# Editing a minibinder against a Methylophaga chemotaxis protein

The target was a methyl-accepting chemotaxis protein from Methylophaga.

Target sequence: MNAISEMSSSSLQQQTDALARAMDDLNPMLKKMRLLASNAVSAAARAGSEGDAFRVLTQGIQELGLEIKHEIDRSRDLLRELADSPTDAEKKQLLFQLQSALEELPVAVAKGDYLTIYCSVEAAHAESHATRFNSVAQMLKSLIADLRNEISKQKELISNMFDDV

Starting minibinder: MKNYTERQKAKARSFIKELEELKKEVSIEAVKGVVKVQKKEDKEMFLVVAEVLKEKGKYSPEAQEIYEIFKKELEK

Folding the sequences together gives this model.
């Protein structure tokens, strides 16, 4: 084995570690998503029958959090396989699968944008309960913006990893 | 245009305003996911939105695809 091949493997390991750390930064966001879903359920319950539309939206928030968690867990599994793979051919195939898995996250972010719109509309028309509904809408908007920024960072890291294989 | 209530129209106008502020590229797969969790009345709101946009001359090809998704879901 020559030094160039070993340098390429070491560089890929450094980028793999950086991506793993970036994925760890998503854990606090997942915790915030679960808390947001709980707050949304509470807000809907306090509104009684006037919260029925908002209750449907809380289901959407819960499902979104599960979708994001699923894709993050799958991506972490692929990263572990990449670290353990013995050949460049296997590494390239796992990188393609990882890139494909991470491309599902922008879809989830887009769902979050539409849920934010629906929450904001309900807040604007929920006179006596507007404060709680608006709080949920603003928290969701902020969380989706944070997720979008983090996903953009991870896509750049994956692109750089392809350049090194 | 169907007999939509003033409440439905007001929600549609609010939705249009929020969508315009987002300046967001429409994802068909994201729309399909959101449609599954919306109440029938919220799905109808999107049809009201489409009618308002058609009347204002602001109806895009992307909006047409979303309109057909919501219409198909309501006809199930």
């Amino acid at each position: 084995m020559n030094a160039i091949s070993e340098m390429s493997s070491s560089s890929l390991q450094q980028q793999t570690d950086a991506l793993a750390r970036a994925m760890d930064d998503l854990n606090p966001m997942l915790k915030k998503m679960r808390l947001l879903a709980s707050n949304a359920v509470s807000a809907a319950a306090r509104a009684g029958s006037e919260g029925d539309a908002f209750r449907v939206l809380t289901q959407g928030i819960q499902e979104l959090g599960l979708e994001i968690k699923h894709e993050i867990d799958r991506s972490r599994d692929l990263l572990r396989e990449l670290a353990d793979s013995p050949t460049d051919a296997e590494k390239k195939q796992l990188l393609f699968q990882l890139q494909s898995a991470l491309e599902e996250l922008p879809v989830a972010v887009a769902k979050g944008d539409y849920l934010t719109i629906y929450c904001s509309v309900e807040a604007a028309h929920a006179e006596s309960h507007a404060t709680r509904f608006n709080s949920v809408a603003q928290m969701l908007k902020s969380l989706i913006a944070d997720l979008r920024n983090e996903i953009s960072k991870q896509k750049e890291l994956i692109s750089n990893m392809f350049d090194d294989v | 245009m169907k007999n939509y209530t003033e409440r439905q129209k007001a929600k549609a106008r609010s939705f249009i305003k929020e969508l315009e502020e987002l300046k967001k590229e429409v994802s068909i797969e994201a729309v399909k996911g959101v449609v599954k969790v919306q109440k029938k009345e919220d799905k109808e709101m999107f049809l009201v939105v489409a009618e308002v946009l058609k009347e204002k001359g602001k109806y895009s090809p992307e909006a047409q695809e979303i309109y057909e998704i919501f219409k198909k879901e309501l006809e199930k």

Every structure and every effect on binding described here came from computation, not from an experiment.

## Design 1: K39R

Lys39, in the binder's second helix, lay against the target's Asp52 and Val56 and was changed to arginine. The thing to know about K39R is that it left the predicted interaction about where it was.

The variant could not be placed on the target with confidence, though keeping a long, positive side chain may explain the tie. The starting design remained the running best.

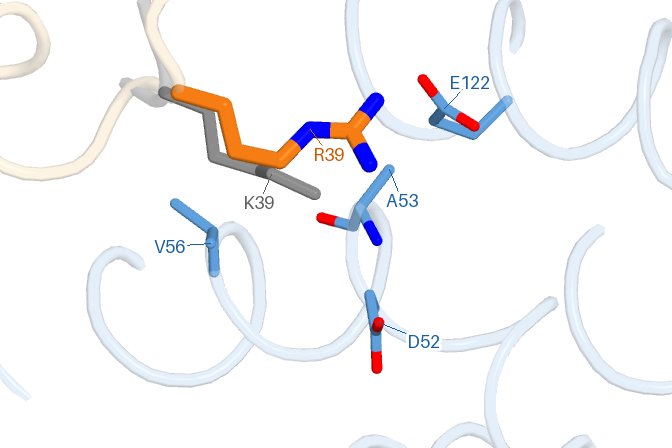
K39R, with the old side chain in gray, the new one in orange, and the target's Asp52, Ala53, Val56 and Glu122 in blue. Throughout, dashed lines are the polar contacts of just the one model drawn; some don't hold up in repeat predictions, and the text doesn't count them.

## Design 2: L22K

In the binder's first helix, Leu22 rested on the target's Ile117, and this edit replaced it with lysine. The binder with L22K was predicted to outbind the running best, and the edit was carried forward.

Lys22 sat near the target's Lys141, a pairing of like charges that does not explain the gain. Elsewhere, binder Arg7 gained a hydrogen bond to the backbone of target His125, binder Phe46 met target Tyr114, and binder Met45 left target Tyr118. The benefit may have come from this wider adjustment.

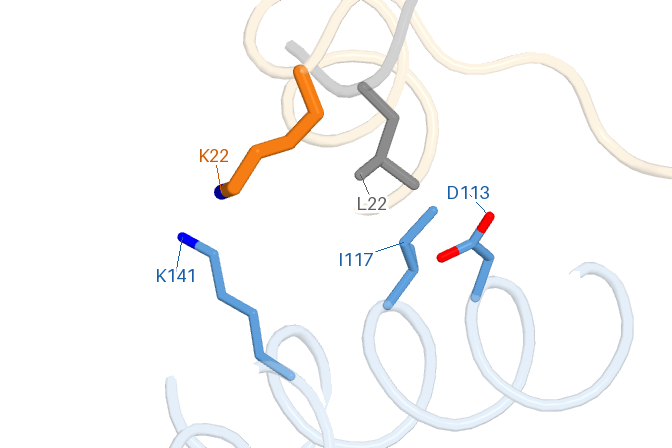
L22K beside the target's Asp113, Ile117 and Lys141.

## Design 3: E18D

The binder's Glu18, which touched target Ile117 from the first helix, was shortened to aspartate. In the E18D variant, the modelled bond with the target was weaker than in the running best.

Its new contacts were uncertain. Aspartate keeps the charge but has one less methylene group, so reach toward Ile117 may have mattered.

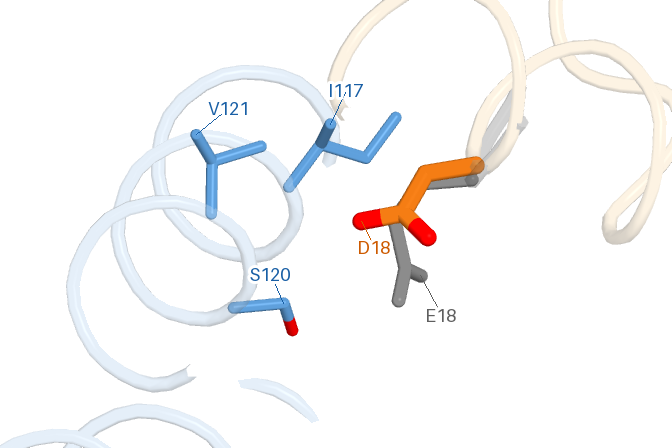
E18D with the target's Ile117, Ser120 and Val121.

## Design 4: K11T

Lys11, in the binder's first helix, lay along the target's Val121 and His125 and formed a salt bridge with its Glu122. Replacing it with threonine was computed to be highly unfavorable for binding.

No reliable pose emerged. Lysine offers a long hydrocarbon stem as well as a charge, and a short, branched threonine probably could not cover the same surface.

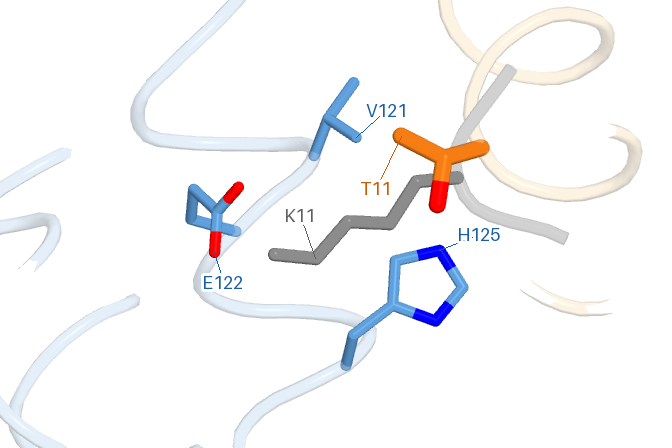
K11T near the target's Val121, Glu122 and His125.

## Design 5: K11V, E18D and D42N

Binder Lys11, on the target's Val121, Glu122 and His125, became valine, and binder Glu18, on target Ile117, became aspartate. Asparagine replaced the binder's loop residue Asp42, which hydrogen-bonded to target Tyr118 and sat near the like charge of target Glu122. This variant was expected to bind far more weakly than the running best.

Its placement was unclear, and the blame cannot be divided. Any relief of repulsion at position 42 was perhaps outweighed by shortening the other side chains.

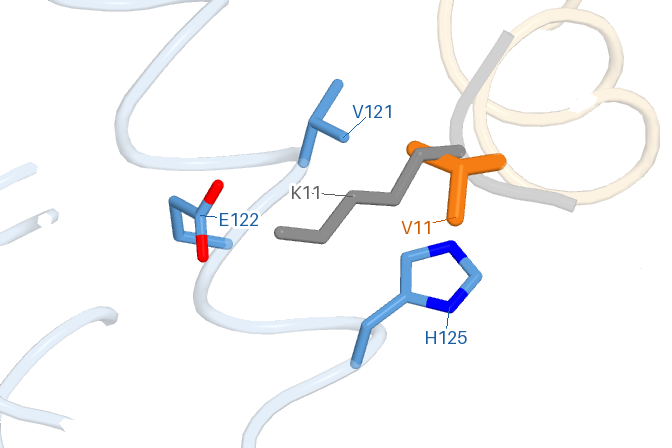
K11V laid onto the earlier design's pose, with the target's Val121, Glu122 and His125.

## Design 6: Q38L

Gln38, in the binder's second helix, made a hydrogen bond to target Tyr114 and was swapped for leucine. The thing to know about Q38L is that, alone, it weakened the predicted interaction.

Where the leucine would sit was unresolved. Its side chain cannot form hydrogen bonds, and in this setting it apparently offered too little in exchange.

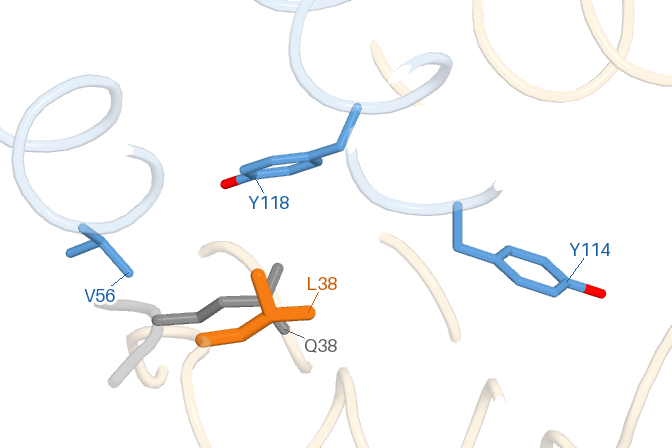
Q38L with the target's Val56, Tyr114 and Tyr118.

## Design 7: A30D

Ala30, also in the binder's second helix, nestled against the target's Lys111 and Tyr114 before becoming aspartate. The binder with A30D was predicted to underperform the running best by a wide margin.

An acid near a lysine might suggest a salt bridge, but no dependable structure supported one. The site may have been too tight for a larger group that prefers to stay in water.

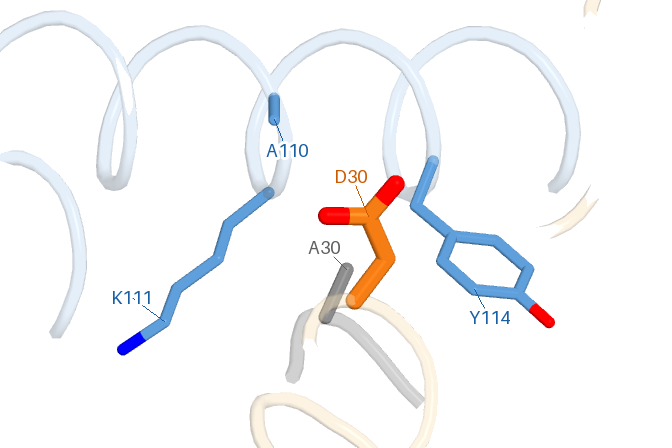
A30D beside the target's Ala110, Lys111 and Tyr114.

## Design 8: L19G

Glycine replaced Leu19, which leaned on target Ile117 from the binder's first helix. In the L19G variant, the computed interaction was much weaker than in the running best.

The bound arrangement was uncertain. Glycine removes the hydrophobic side chain and tends to loosen helices, and either effect could have contributed.

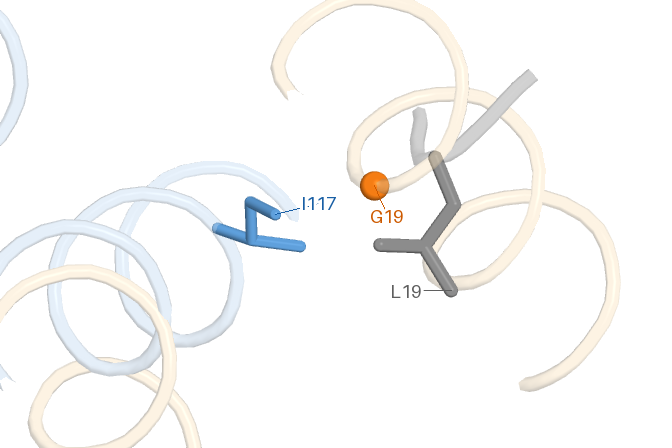
L19G overlaid on the earlier design's pose, next to the target's Ile117.

## Design 9: F15Y

Phe15, in the binder's first helix, sat among the target's Tyr114, Ile117 and Val121. Changing it to tyrosine was predicted to be strongly unfavorable for binding.

The new ring could not be located reliably. Tyrosine adds only a hydroxyl, which may have been costly to bury in a largely hydrophobic patch without a hydrogen-bond partner.

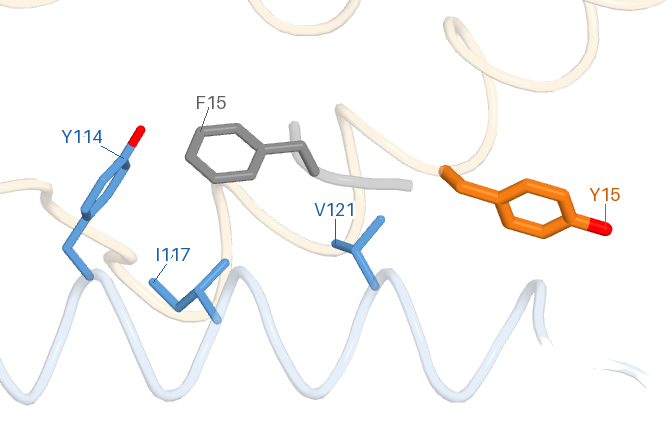
F15Y on the earlier design's pose, with the target's Tyr114, Ile117 and Val121.

## Design 10: F15S

The same binder residue, Phe15, was next changed to serine, removing the ring that met target Tyr114, Ile117 and Val121. The F15S variant was expected to show far weaker binding than the running best.

No trustworthy contacts could be read. A small polar side chain would presumably leave much of that hydrophobic patch uncovered.

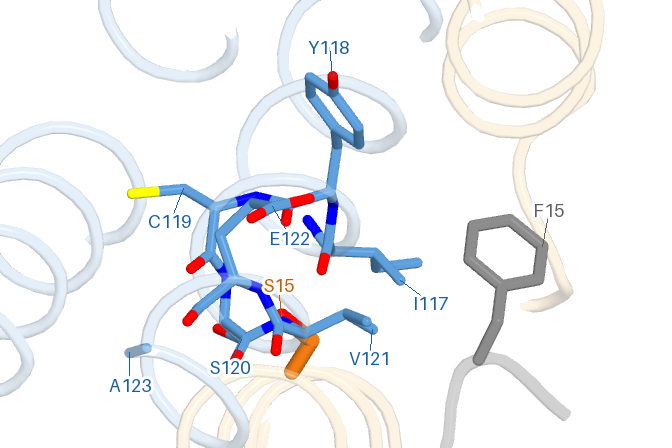
F15S laid onto the earlier design's pose, with the target's stretch from Ile117 to Ala123.

## Design 11: K11N

Asparagine took the place of binder Lys11, which touched target Val121 and His125 and paired with target Glu122. The thing to know about K11N is that it greatly weakened the modelled interaction.

The pose remained in doubt. Like threonine, asparagine is shorter than lysine and uncharged, so it probably gave up the salt bridge with no extra packing in return.

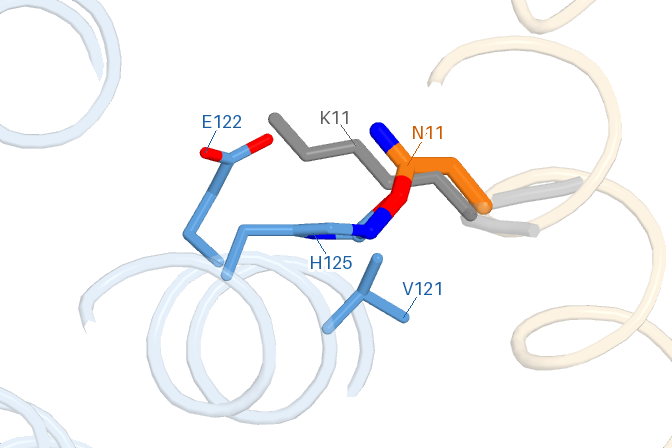
K11N beside the target's Val121, Glu122 and His125.

## Design 12: K24R

Lys24, in the binder's first helix, formed a salt bridge with target Asp113, touched target Ile117 and lay near the positive target Arg148. With arginine there instead, the binder roughly matched the running best in predicted binding, and the edit was not kept.

Arg24 reproduced the salt bridge, the packing and the like-charge neighbor, which likely explains why so little changed.

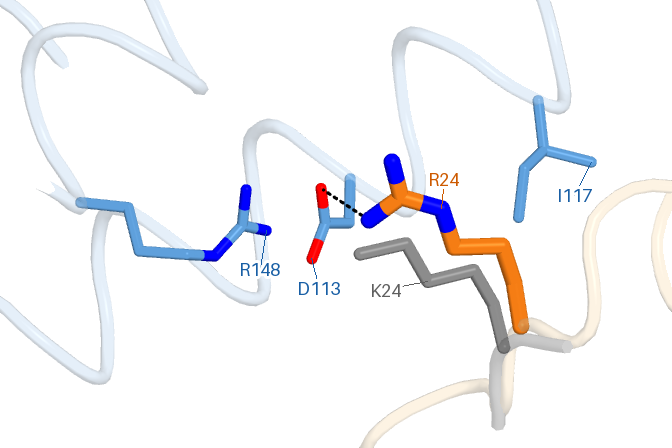
K24R with the target's Asp113, Ile117 and Arg148.

## Design 13: A30L

Binder Ala30, against the target's Lys111 and Tyr114, was enlarged to leucine. In the A30L variant, the predicted hold on the target was weaker than in the running best.

Leucine's contacts could not be established. Since a hydrophobic replacement had now lost ground as well as a charged one, size looked like part of the problem.

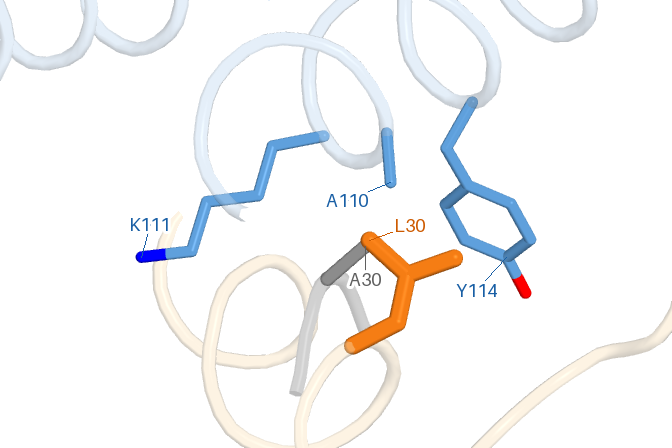
A30L near the target's Ala110, Lys111 and Tyr114.

## Design 14: A10L, K11A and S14F

In the binder's first helix, Ala10, which only grazed target His125, became leucine. Binder Lys11, on target Val121, Glu122 and His125, became alanine. Binder Ser14, which touched target Val121 and hydrogen-bonded to His125, became phenylalanine. Together the edits were computed to be very unfavorable for binding.

No convincing pose was found. Lost reach at position 11, a lost hydrogen bond at 14 and crowding are all plausible causes, but none was isolated.

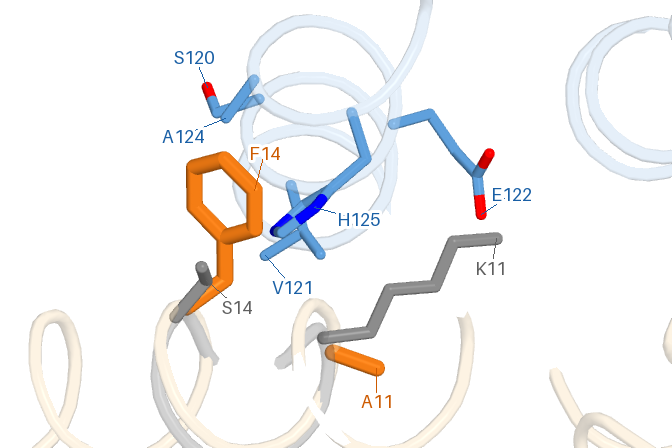
S14F and K11A on the earlier design's pose, with the target's Ser120, Val121, Glu122, Ala124 and His125.

## Design 15: R7F

Arg7, early in the binder's first helix, hydrogen-bonded to the backbone of target His125 and was changed to phenylalanine. The R7F variant was expected to bind more weakly than the running best.

Its geometry was unsettled. The rigid ring may have fitted this edge of the site too poorly to make up for the hydrogen bond.

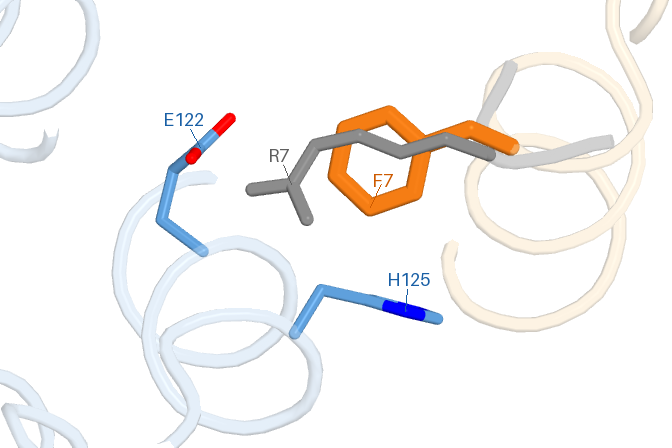
R7F beside the target's Glu122 and His125.

## Design 16: A30I

Isoleucine replaced binder Ala30 at its contact with target Lys111 and Tyr114. The thing to know about A30I is that it sharply weakened the predicted interaction.

The variant could not be positioned with confidence, but crowding would fit aspartate, leucine and isoleucine alike. Isoleucine branches close to the backbone, which may be why it fared worse than leucine.

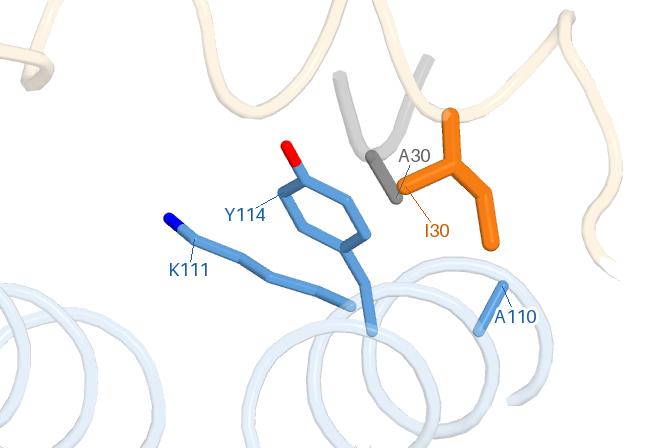
A30I overlaid on the earlier design's pose, with the target's Ala110, Lys111 and Tyr114.

## Design 17: R7M

Binder Arg7, with its hydrogen bond to the backbone of target His125, was this time changed to methionine. The binder with R7M was predicted to outbind the running best, so R7M was carried forward alongside L22K.

Met7 traded the hydrogen bond for packing against His125. Binder Lys11 also gained packing with target Glu122, and binder Phe46 with target Tyr118. Flexible methionine could perhaps settle where a stiff phenylalanine could not.

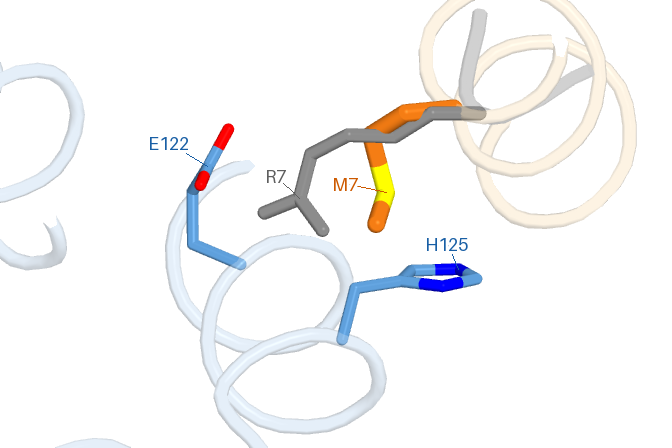
R7M beside the target's Glu122 and His125.

## Design 18: K11F, F15W and Q38L

Binder Lys11, lying on target Val121 and His125 and salt-bridged to target Glu122, became phenylalanine. Binder Phe15, among target Tyr114, Ile117 and Val121, became tryptophan. Binder Gln38, by now touching and hydrogen-bonding to target Tyr118, became leucine. In this variant, the modelled bond with the target was far stronger than in the running best, and all three edits were kept.

Phe11 covered Val121 and His125 without the salt bridge, Trp15 retained the old ring's partners and added Tyr118, and Leu38 rested on Tyr114. The pose also shifted. Binder Lys22 left target Lys141 and took over the salt bridge to target Asp113 from binder Lys24. Binder Glu18 reached target Ser120, while binder Met7 lost touch with His125.

Broader hydrophobic coverage is a likely reason for the gain, though no single edit can take the credit. Q38L had been unfavorable alone, so it either suited the new setting or was outweighed by its companions.

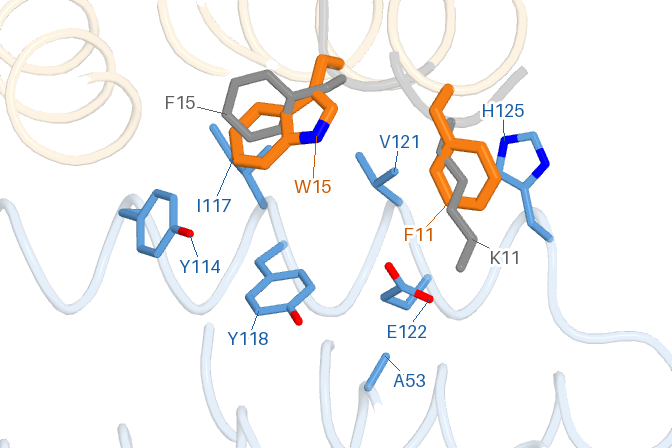
F15W and K11F with the target's Ala53, Tyr114, Ile117, Tyr118, Val121, Glu122 and His125.

## The final design

Design 18 was the best overall. It carried R7M, K11F, F15W, L22K and Q38L, and its predicted binding was far better than that of the starting design.

Final sequence: MKNYTEMQKAFARSWIKELEEKKKEVSIEAVKGVVKVLKKEDKEMFLVVAEVLKEKGKYSPEAQEIYEIFKKELEK

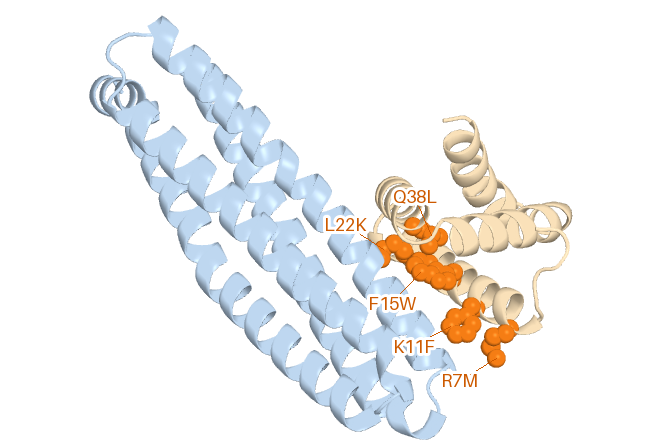
The final complex, with the target in pale blue, the binder in pale orange and the side chains that differ from the start as orange spheres.

## What this target wants

The predictions favor a binder that covers the target's helical face formed by Tyr114, Ile117, Tyr118, Val121 and His125. Large side chains at binder positions 11 and 15 were central, and the best combination was Phe11 and Trp15 with Leu38. Binder Val34 and Val37 added hydrophobic packing around target Tyr114, although neither was varied.

Polar contacts bordered that patch in the final model. Binder Ser14 hydrogen-bonded to target His125, and binder Lys22 and Glu25 formed salt bridges with target Asp113 and Lys141, respectively. Elsewhere on the binder, the predictions preferred glutamate to aspartate at 18, leucine to glycine at 19, and methionine to arginine or phenylalanine at 7, all tested before the pose shifted.

The predictions argue against short side chains at binder position 11, hydroxyl-bearing ones at 15 and, at least in the earlier pose, larger replacements for Ala30. They favored giving up a salt bridge or hydrogen bond only in designs that gained packing in return.